Engineer: A proline sits between a phenylalanine and a histidine at one site on our target, a cupin domain-containing protein from Actinomycetes.

The target sequence is: MQSLVSMSFAEPTEIREFPHGRLELFDLHGSAVGRFVLEPGWHWSRDVAPLAGTETCQQRHVAYLVSGNLHVSMNDGAYGVVKSGEVIHIEPGHDAWTVGEETVTVLDFADVATYAVDSAALRAAR

The starting minibinder is: QLSREEIDREAEKYGQEYLEWFIKMKYTLEQVIKYLKNYRNEYEEVKELTVKIVLERFKKYLQ

Folding the sequences together gives this model.
Amino acid sequence: MQSLVSMSFAEPTEIREFPHGRLELFDLHGSAVGRFVLEPGWHWSRDVAPLAGTETCQQRHVAYLVSGNLHVSMNDGAYGVVKSGEVIHIEPGHDAWTVGEETVTVLDFADVATYAVDSAALRAAR
Amino acid sequence: QLSREEIDREAEKYGQEYLEWFIKMKYTLEQVIKYLKNYRNEYEEVKELTVKIVLERFKKYLQ
Repeated sequence: MQSLVSMSFAEPTEIREFPHGRLELFDLHGSAVGRFVLEPGWHWSRDVAPLAGTETCQQRHVAYLVSGNLHVSMNDGAYGVVKSGEVIHIEPGHDAWTVGEETVTVLDFADVATYAVDSAALRAAR
Repeated sequence: QLSREEIDREAEKYGQEYLEWFIKMKYTLEQVIKYLKNYRNEYEEVKELTVKIVLERFKKYLQ
């Protein structure tokens, strides 16, 4: 097993598509880094929830917003717009959508391998 | 609250967008039905009409 692994963002391990966007996954020996590409009009609760099988996103995110503006609304009532150049930590239990006409690109380092995977299938595999 | 015209316009927009995506991704009818069970929209009437549009048109596409 190599002690050093690198990957180009041009060559994702997997692309997980959903309406109005995609997640590009990069498997770094069991750690999954993700790049989200989210088009204008993307909305998690509309576009991703049906795939995940949950009402709100249950993925923890630790991420850097490369471009665009992203609204995040937490179940506890906290909310804000994340702007290009910001780093964020988002707890499970949120909704999110793109703001404006610019594509949102996000780099996520919180191990997002199961993002948008059916929650019932994940529970059954446990 | 949305007018009848706005509901029809939004449902047509979403219905066509999701239909095209399901076709591109080669969904089966079972997969489409599963997806639509969890489809949400802030306007319930838009949600209901969107689901109806997608199911009717996807079934026709499969014929």

Analyst: That is the target's Pro19, in a loop with His20. Its Glu17 and Phe18 lie in a strand, Arg46, Asp47 and Pro50 to Ala52 are helical, and Gly53 and Asp118 sit in loops. All structures and outcomes here are computed, with no experiment behind them.

Engineer: The starting binder is our working design, and it has no reliable placement, so Met25 in its first helix has no clear partner. Does M25N weaken or strengthen the grip?

Analyst: It is predicted to weaken it, and the placement stays uncertain. No contacts explain this, though asparagine generally suits helices less than methionine.

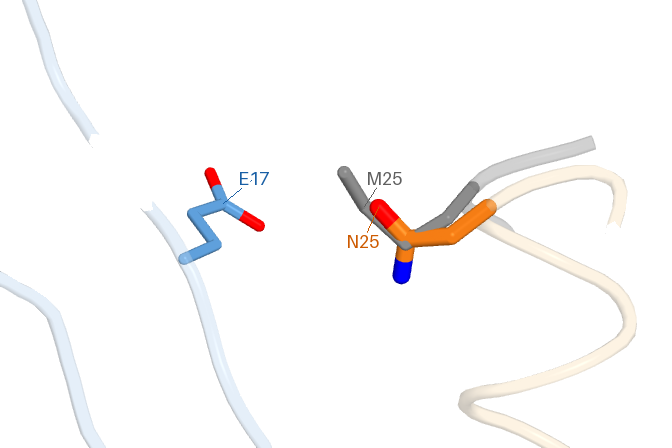
M25N near the target's Glu17, with the old side chain gray, the new one orange and the target blue. Dashes in these pictures mark polar contacts in a single prediction; the discussion ignores those that don't recur across predictions.

Engineer: The binder's Tyr39, in a loop, also lacks a clear partner. Is Y39W a gain, loss or wash?

Analyst: A large predicted gain. The binder now settles into a defined pose, with Trp39 against the target's Arg46. A broad indole ring probably offers arginine a better surface to lie on. This becomes the working design.

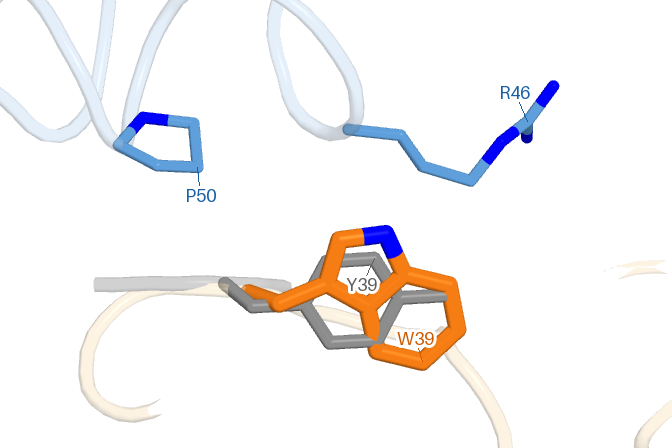
Y39W with the target's Arg46 and Pro50.

Engineer: Tyr18, in the binder's first helix, rests on the target's Pro19 and hydrogen-bonds to its Asp47. Is Y18R a help, a hindrance or neither?

Analyst: A major hindrance, as modelled. Arginine keeps the Pro19 contact, forms a salt bridge with Asp47 and bonds to the backbone of the target's Arg46, but lies near that residue's positive charge. The binder's Tyr35 also loses its Pro19 contact and its backbone bonds to Arg46 and Asp47. Repulsion and this disruption may outweigh the bridge.

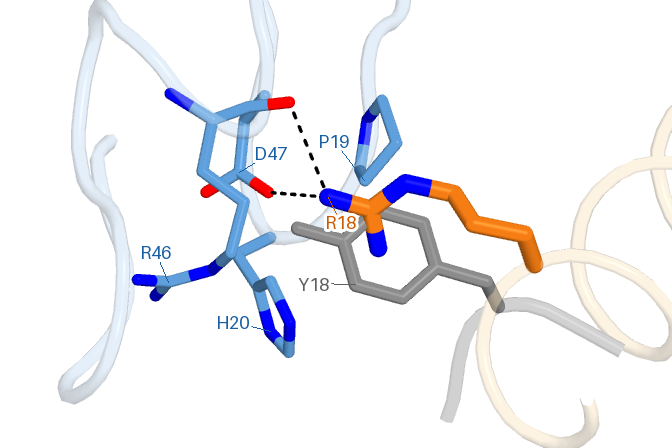
Y18R with the target's Pro19, His20, Arg46 and Asp47.

Engineer: If Y18N replaces that tyrosine on Pro19 and Asp47, should the binder improve?

Analyst: No, expect a steep decline. The pose becomes unreliable. Asparagine can hydrogen-bond, but is probably too short to serve both target residues.

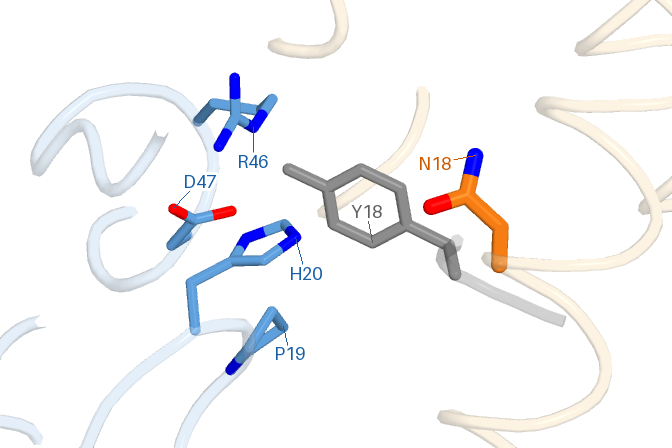
Y18N with the target's Pro19, His20, Arg46 and Asp47.

Engineer: The binder's Trp21, in the first helix, lies against the target's Phe18 and Pro19. Is W21F good or bad for binding?

Analyst: Very good, by prediction. Phe21 keeps both contacts and adds the target's Glu17, while the binder's own Glu17 now leans on the target's His20. The binder's Tyr35 gives up its backbone bond to Arg46, and its Arg40 leaves the target's Glu55. The smaller ring may let the helix seat better. W21F joins Y39W in the working design.

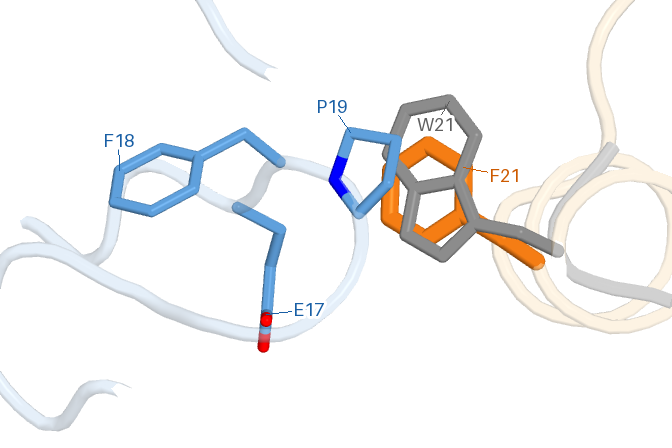
W21F with the target's Glu17, Phe18 and Pro19.

Engineer: Tyr35, in the binder's second helix, touches the target's Pro19, Pro50 and Leu51 and hydrogen-bonds to its Asp47 backbone. Does the Y35G mutant keep, gain or lose binding?

Analyst: It is expected to lose a great deal. The binder takes a different pose, where glycine only grazes the target's Ala49, Pro50 and Gly53. Without a side chain, it presumably cannot link the two parts of the site.

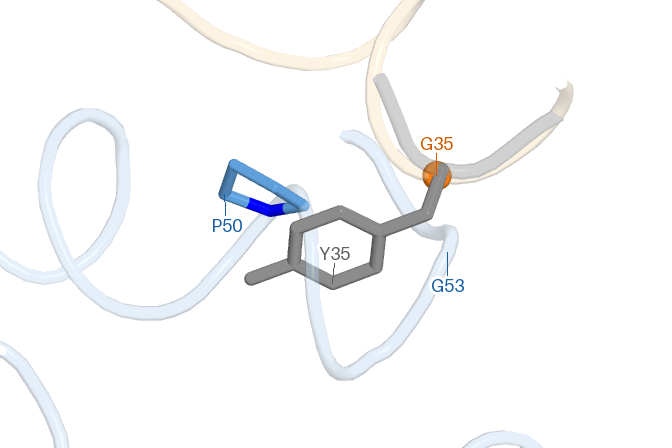
Y35G with the target's Pro50 and Gly53, the old binder laid onto the new pose.

Engineer: The binder's Phe21 covers the target's Glu17, Phe18 and Pro19. Does F21I strengthen or weaken the grip?

Analyst: It weakens it sharply in the prediction. Isoleucine touches Pro19 and the target's His20 but misses Glu17 and Phe18. Being hydrophobic seems insufficient: the spot appears to suit a flat ring smaller than tryptophan's.

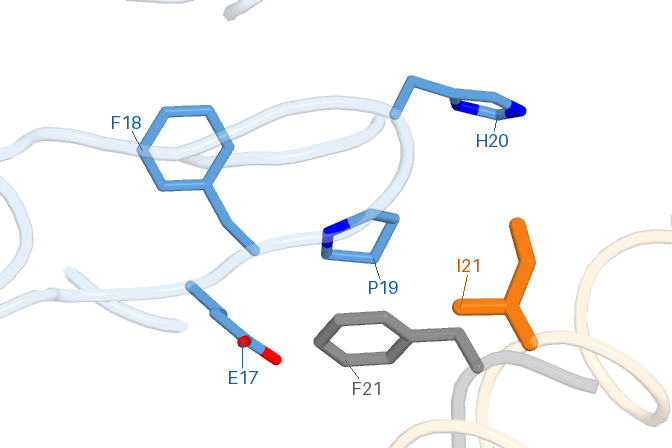
F21I with the target's Glu17, Phe18, Pro19 and His20.

Engineer: The binder's Glu17, in the first helix, leans on the target's His20 and hydrogen-bonds to it. Is E17N a gain, loss or wash?

Analyst: A predicted loss. The binder sits differently, with asparagine touching the target's Pro19 and Arg46 and bonding to Asp47. These new contacts apparently do not make up for leaving His20, which a longer, acidic side chain may hold better.

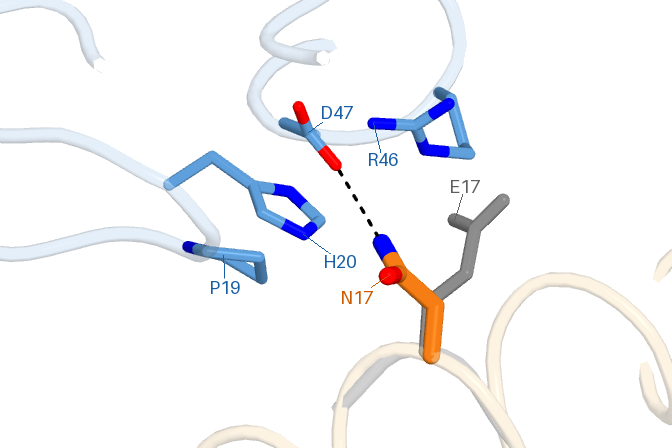
E17N with the target's Pro19, His20, Arg46 and Asp47, the old binder laid onto the new pose.

Engineer: Arg40, in a binder loop, only brushes the target's Arg46. Does R40D help or hinder?

Analyst: It is predicted to hinder. An opposite charge might look attractive, but aspartate also just skims Arg46 and forms no salt bridge. The contacts leave the decline unexplained.

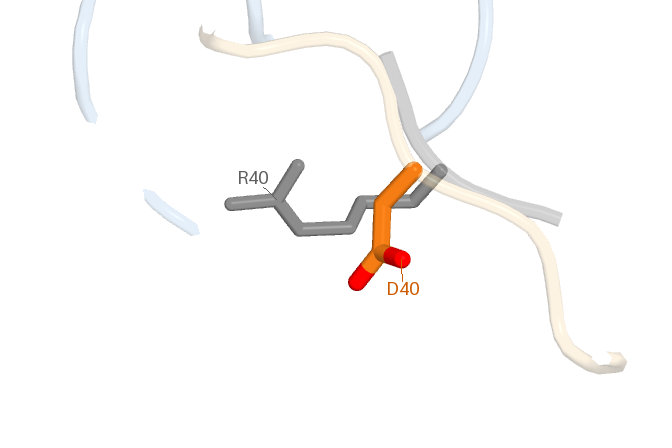
R40D, with no target residue close enough to be drawn.

Engineer: The binder's Tyr35 spans Pro19, Pro50, Leu51 and the Asp47 backbone on the target. Should we expect Y35M to improve things?

Analyst: No, expect a large decline, with no dependable pose left. Methionine is hydrophobic but flexible, and likely cannot stand in for a rigid ring tipped with a hydroxyl.

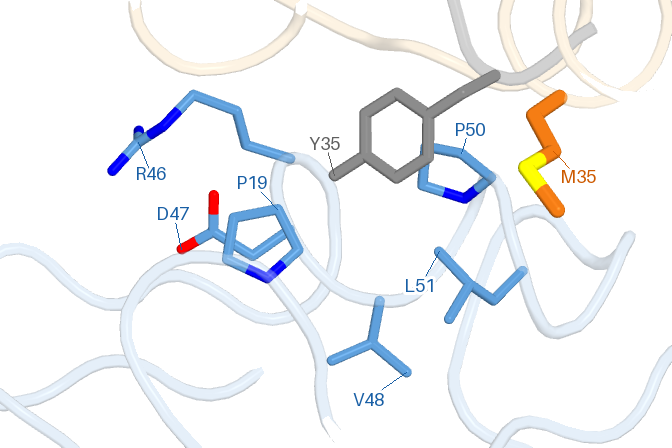
Y35M with the target's Pro19, Arg46, Asp47, Val48, Pro50 and Leu51.

Engineer: The binder's Tyr18 still holds the target's Pro19 and Asp47. Is Y18A good or bad?

Analyst: Very bad, as computed. The binder has no trustworthy placement. Alanine suits a helix, so the likelier cause is the missing ring and hydroxyl.

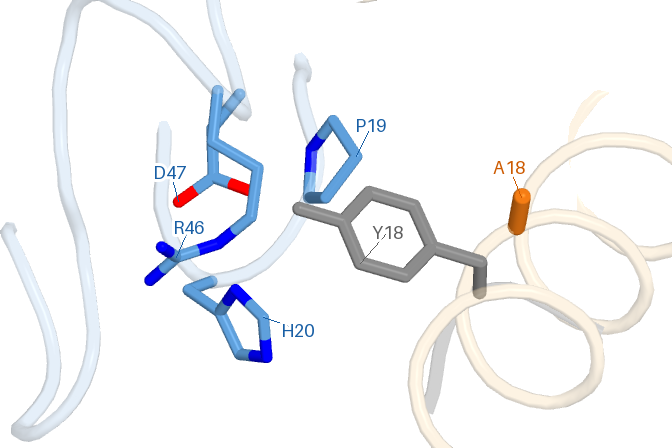
Y18A with the target's Pro19, His20, Arg46 and Asp47.

Engineer: Y35P puts proline where the binder's tyrosine meets the target's Pro19, Asp47, Pro50 and Leu51. Is binding kept, gained or lost?

Analyst: Much is predicted to be lost. The pose shifts, and proline retains only Pro50 and Leu51, while the binder's Tyr18 loses its bond to Asp47. Proline probably lacks the reach, and may also distort the helix.

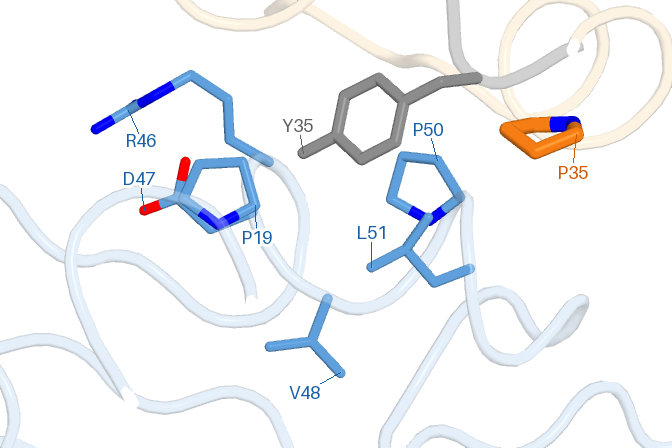
Y35P with the target's Pro19, Arg46, Asp47, Val48, Pro50 and Leu51.

Engineer: Asn38, in the binder's second helix, rests on the target's Pro50. Does N38R weaken or strengthen the grip?

Analyst: It is predicted to strengthen it. Arginine stays on Pro50, hydrogen-bonds to its backbone, touches the target's Gly53 and forms a salt bridge with its Asp118. Length and positive charge probably bring these extra partners within range. The working design now includes N38R.

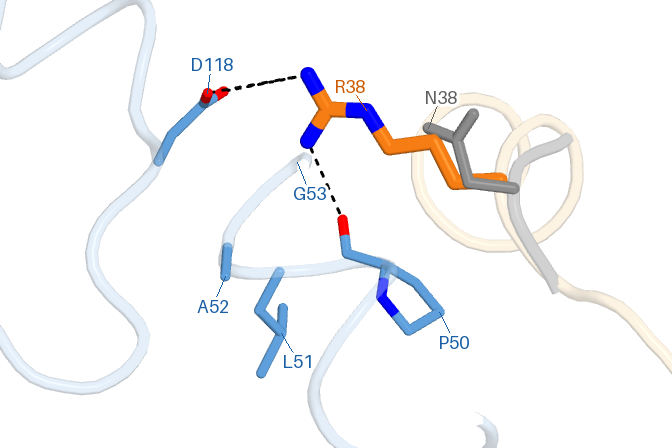
N38R with the target's Pro50, Leu51, Ala52, Gly53 and Asp118.

Engineer: Y18F removes just the hydroxyl from the binder's tyrosine on the target's Pro19 and Asp47. Gain, loss or wash?

Analyst: A large predicted loss. The ring stays on Pro19, but the Asp47 bond disappears. The binder's Glu17 no longer nestles against His20, and its Trp39 loses a hydrogen bond to the Arg46 backbone, although its Lys24 gains a salt bridge with the target's Glu17. The hydroxyl seems to help align the wider interface.

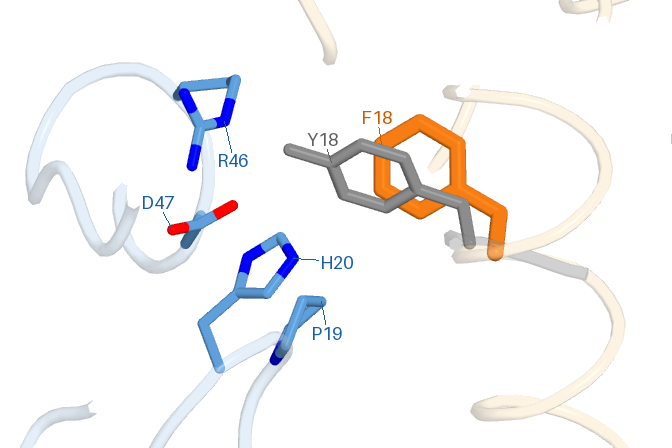
Y18F with the target's Pro19, His20, Arg46 and Asp47.

Engineer: The binder's Glu17 touches and bonds to the target's His20. Is E17Y a help or a hindrance?

Analyst: A severe hindrance in the prediction. Tyrosine lies against the target's Pro19 and His20 and bonds to the His20 backbone. The contacts do not show why this is so costly, though tyrosine, like asparagine, lacks glutamate's charge.

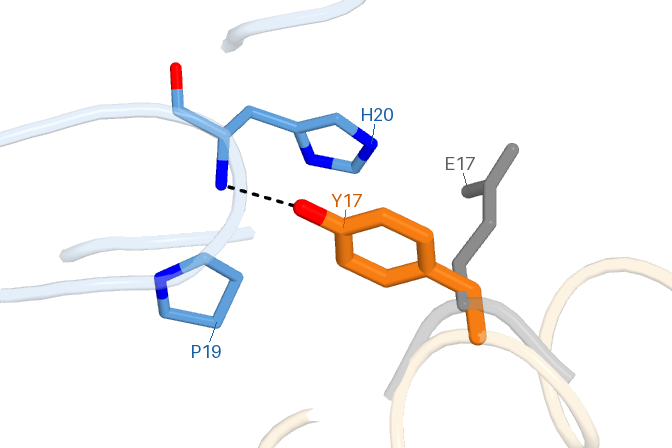
E17Y with the target's Pro19 and His20.

Engineer: With Phe21 and Arg38 now in the binder, its Tyr18 still meets the target's Pro19 and Asp47. Should Y18N improve this version?

Analyst: No, expect another steep decline and no settled pose. The improvements elsewhere apparently cannot compensate for the short side chain.

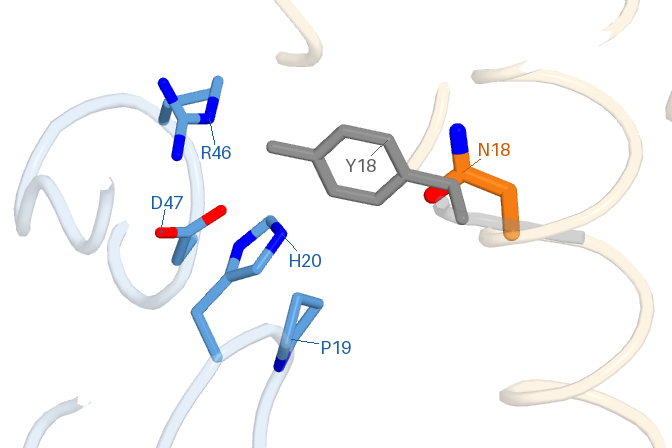
Y18N with the target's Pro19, His20, Arg46 and Asp47.

Engineer: Is Y35V good or bad, given the binder tyrosine's contacts with the target's Pro19, Pro50, Leu51 and Asp47 backbone?

Analyst: It is predicted to be very bad. Valine keeps only Pro50 and Leu51. The binder's Tyr18 gains a bond to the Arg46 backbone, its Phe21 reaches Leu51, and its Lys24 pairs with the target's Glu17. Still, every replacement at position 35 lacks both ring and hydroxyl, which suggests that one or both are needed.

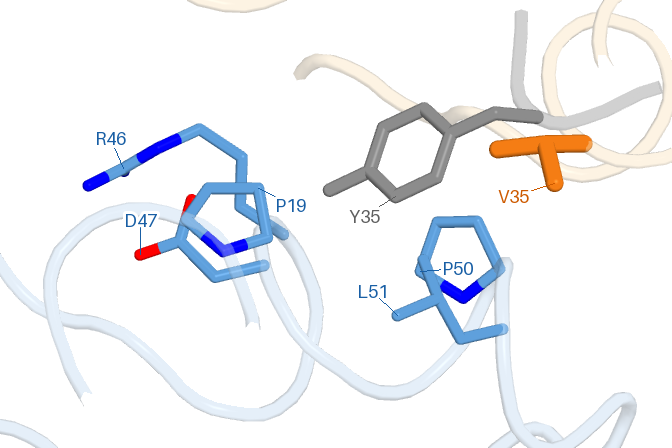
Y35V with the target's Pro19, Arg46, Asp47, Pro50 and Leu51.

Engineer: The binder's Arg38 engages the target's Pro50, Gly53 and Asp118. Does the R38Q mutant keep, gain or lose binding?

Analyst: It is expected to lose some. Glutamine merely rests on Pro50, as asparagine did, although the binder's Tyr18 picks up the target's His20. A shorter, neutral side chain gives up the salt bridge, backbone bond and Gly53 contact, which likely explains the decline.

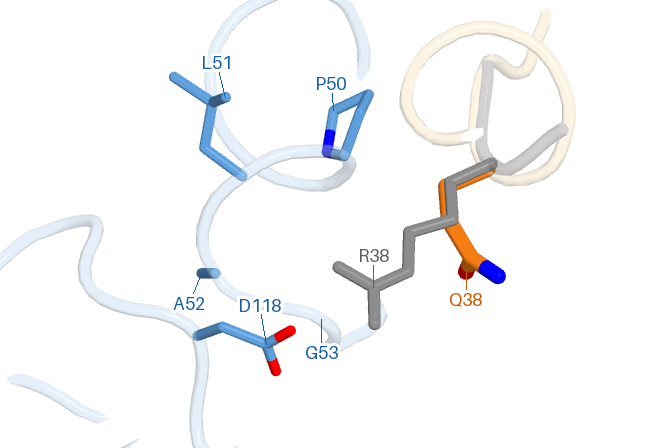
R38Q with the target's Pro50, Leu51, Ala52, Gly53 and Asp118.

Engineer: The binder's Met25 now lies against the target's Glu17. Does M25K weaken or strengthen the grip?

Analyst: Neither, the predicted grip is essentially unchanged. Lysine keeps the contact and adds a salt bridge to that glutamate, perhaps with little net benefit because both charges must shed water. Met25 stays.

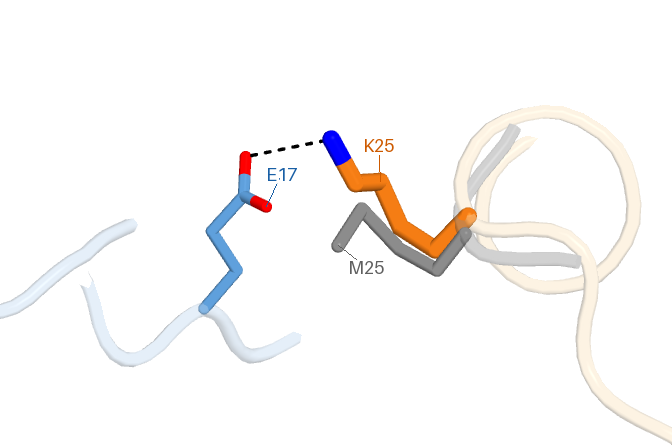
M25K with the target's Glu17.

Engineer: Which design comes out best overall?

Analyst: The one carrying Y39W, W21F and N38R. It is predicted to bind far better than the start, with a confidently modelled interface.

Its sequence is: QLSREEIDREAEKYGQEYLEFFIKMKYTLEQVIKYLKRWRNEYEEVKELTVKIVLERFKKYLQ

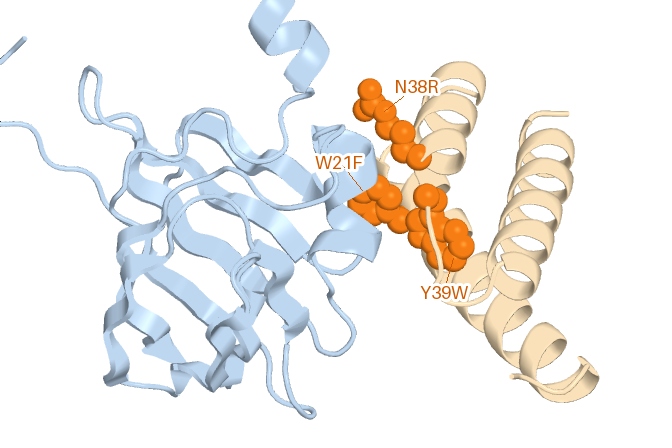
The whole final complex, with the target pale blue, the binder pale orange and the side chains that differ from the start as orange spheres.

Engineer: What does this target want from a binder?

Analyst: The predictions favor aromatic side chains around the target's Pro19 and Pro50. Binder position 18 wants tyrosine, with its ring on Pro19 and its hydroxyl on Asp47. Position 35 wants tyrosine too, joining Pro19 to Pro50, Leu51 and the Asp47 backbone. Phenylalanine at 21 suits the target's Glu17, Phe18 and Pro19, and tryptophan at 39 suits its Arg46 and Pro50.

Around these, they favor glutamate at binder position 17 for the target's His20, and arginine at 38 for its Pro50 backbone and Asp118. Position 25 accepts methionine or lysine. The binder's Tyr14 touches Arg46 and its Lys34 pairs with Asp118, but no mutant tests either.

The predictions argue against small or aliphatic replacements for the rings, against losing the Tyr18 hydroxyl or putting arginine there beside the target's Arg46, and against aspartate at binder position 40. A new salt bridge alone is no assurance of better predicted binding.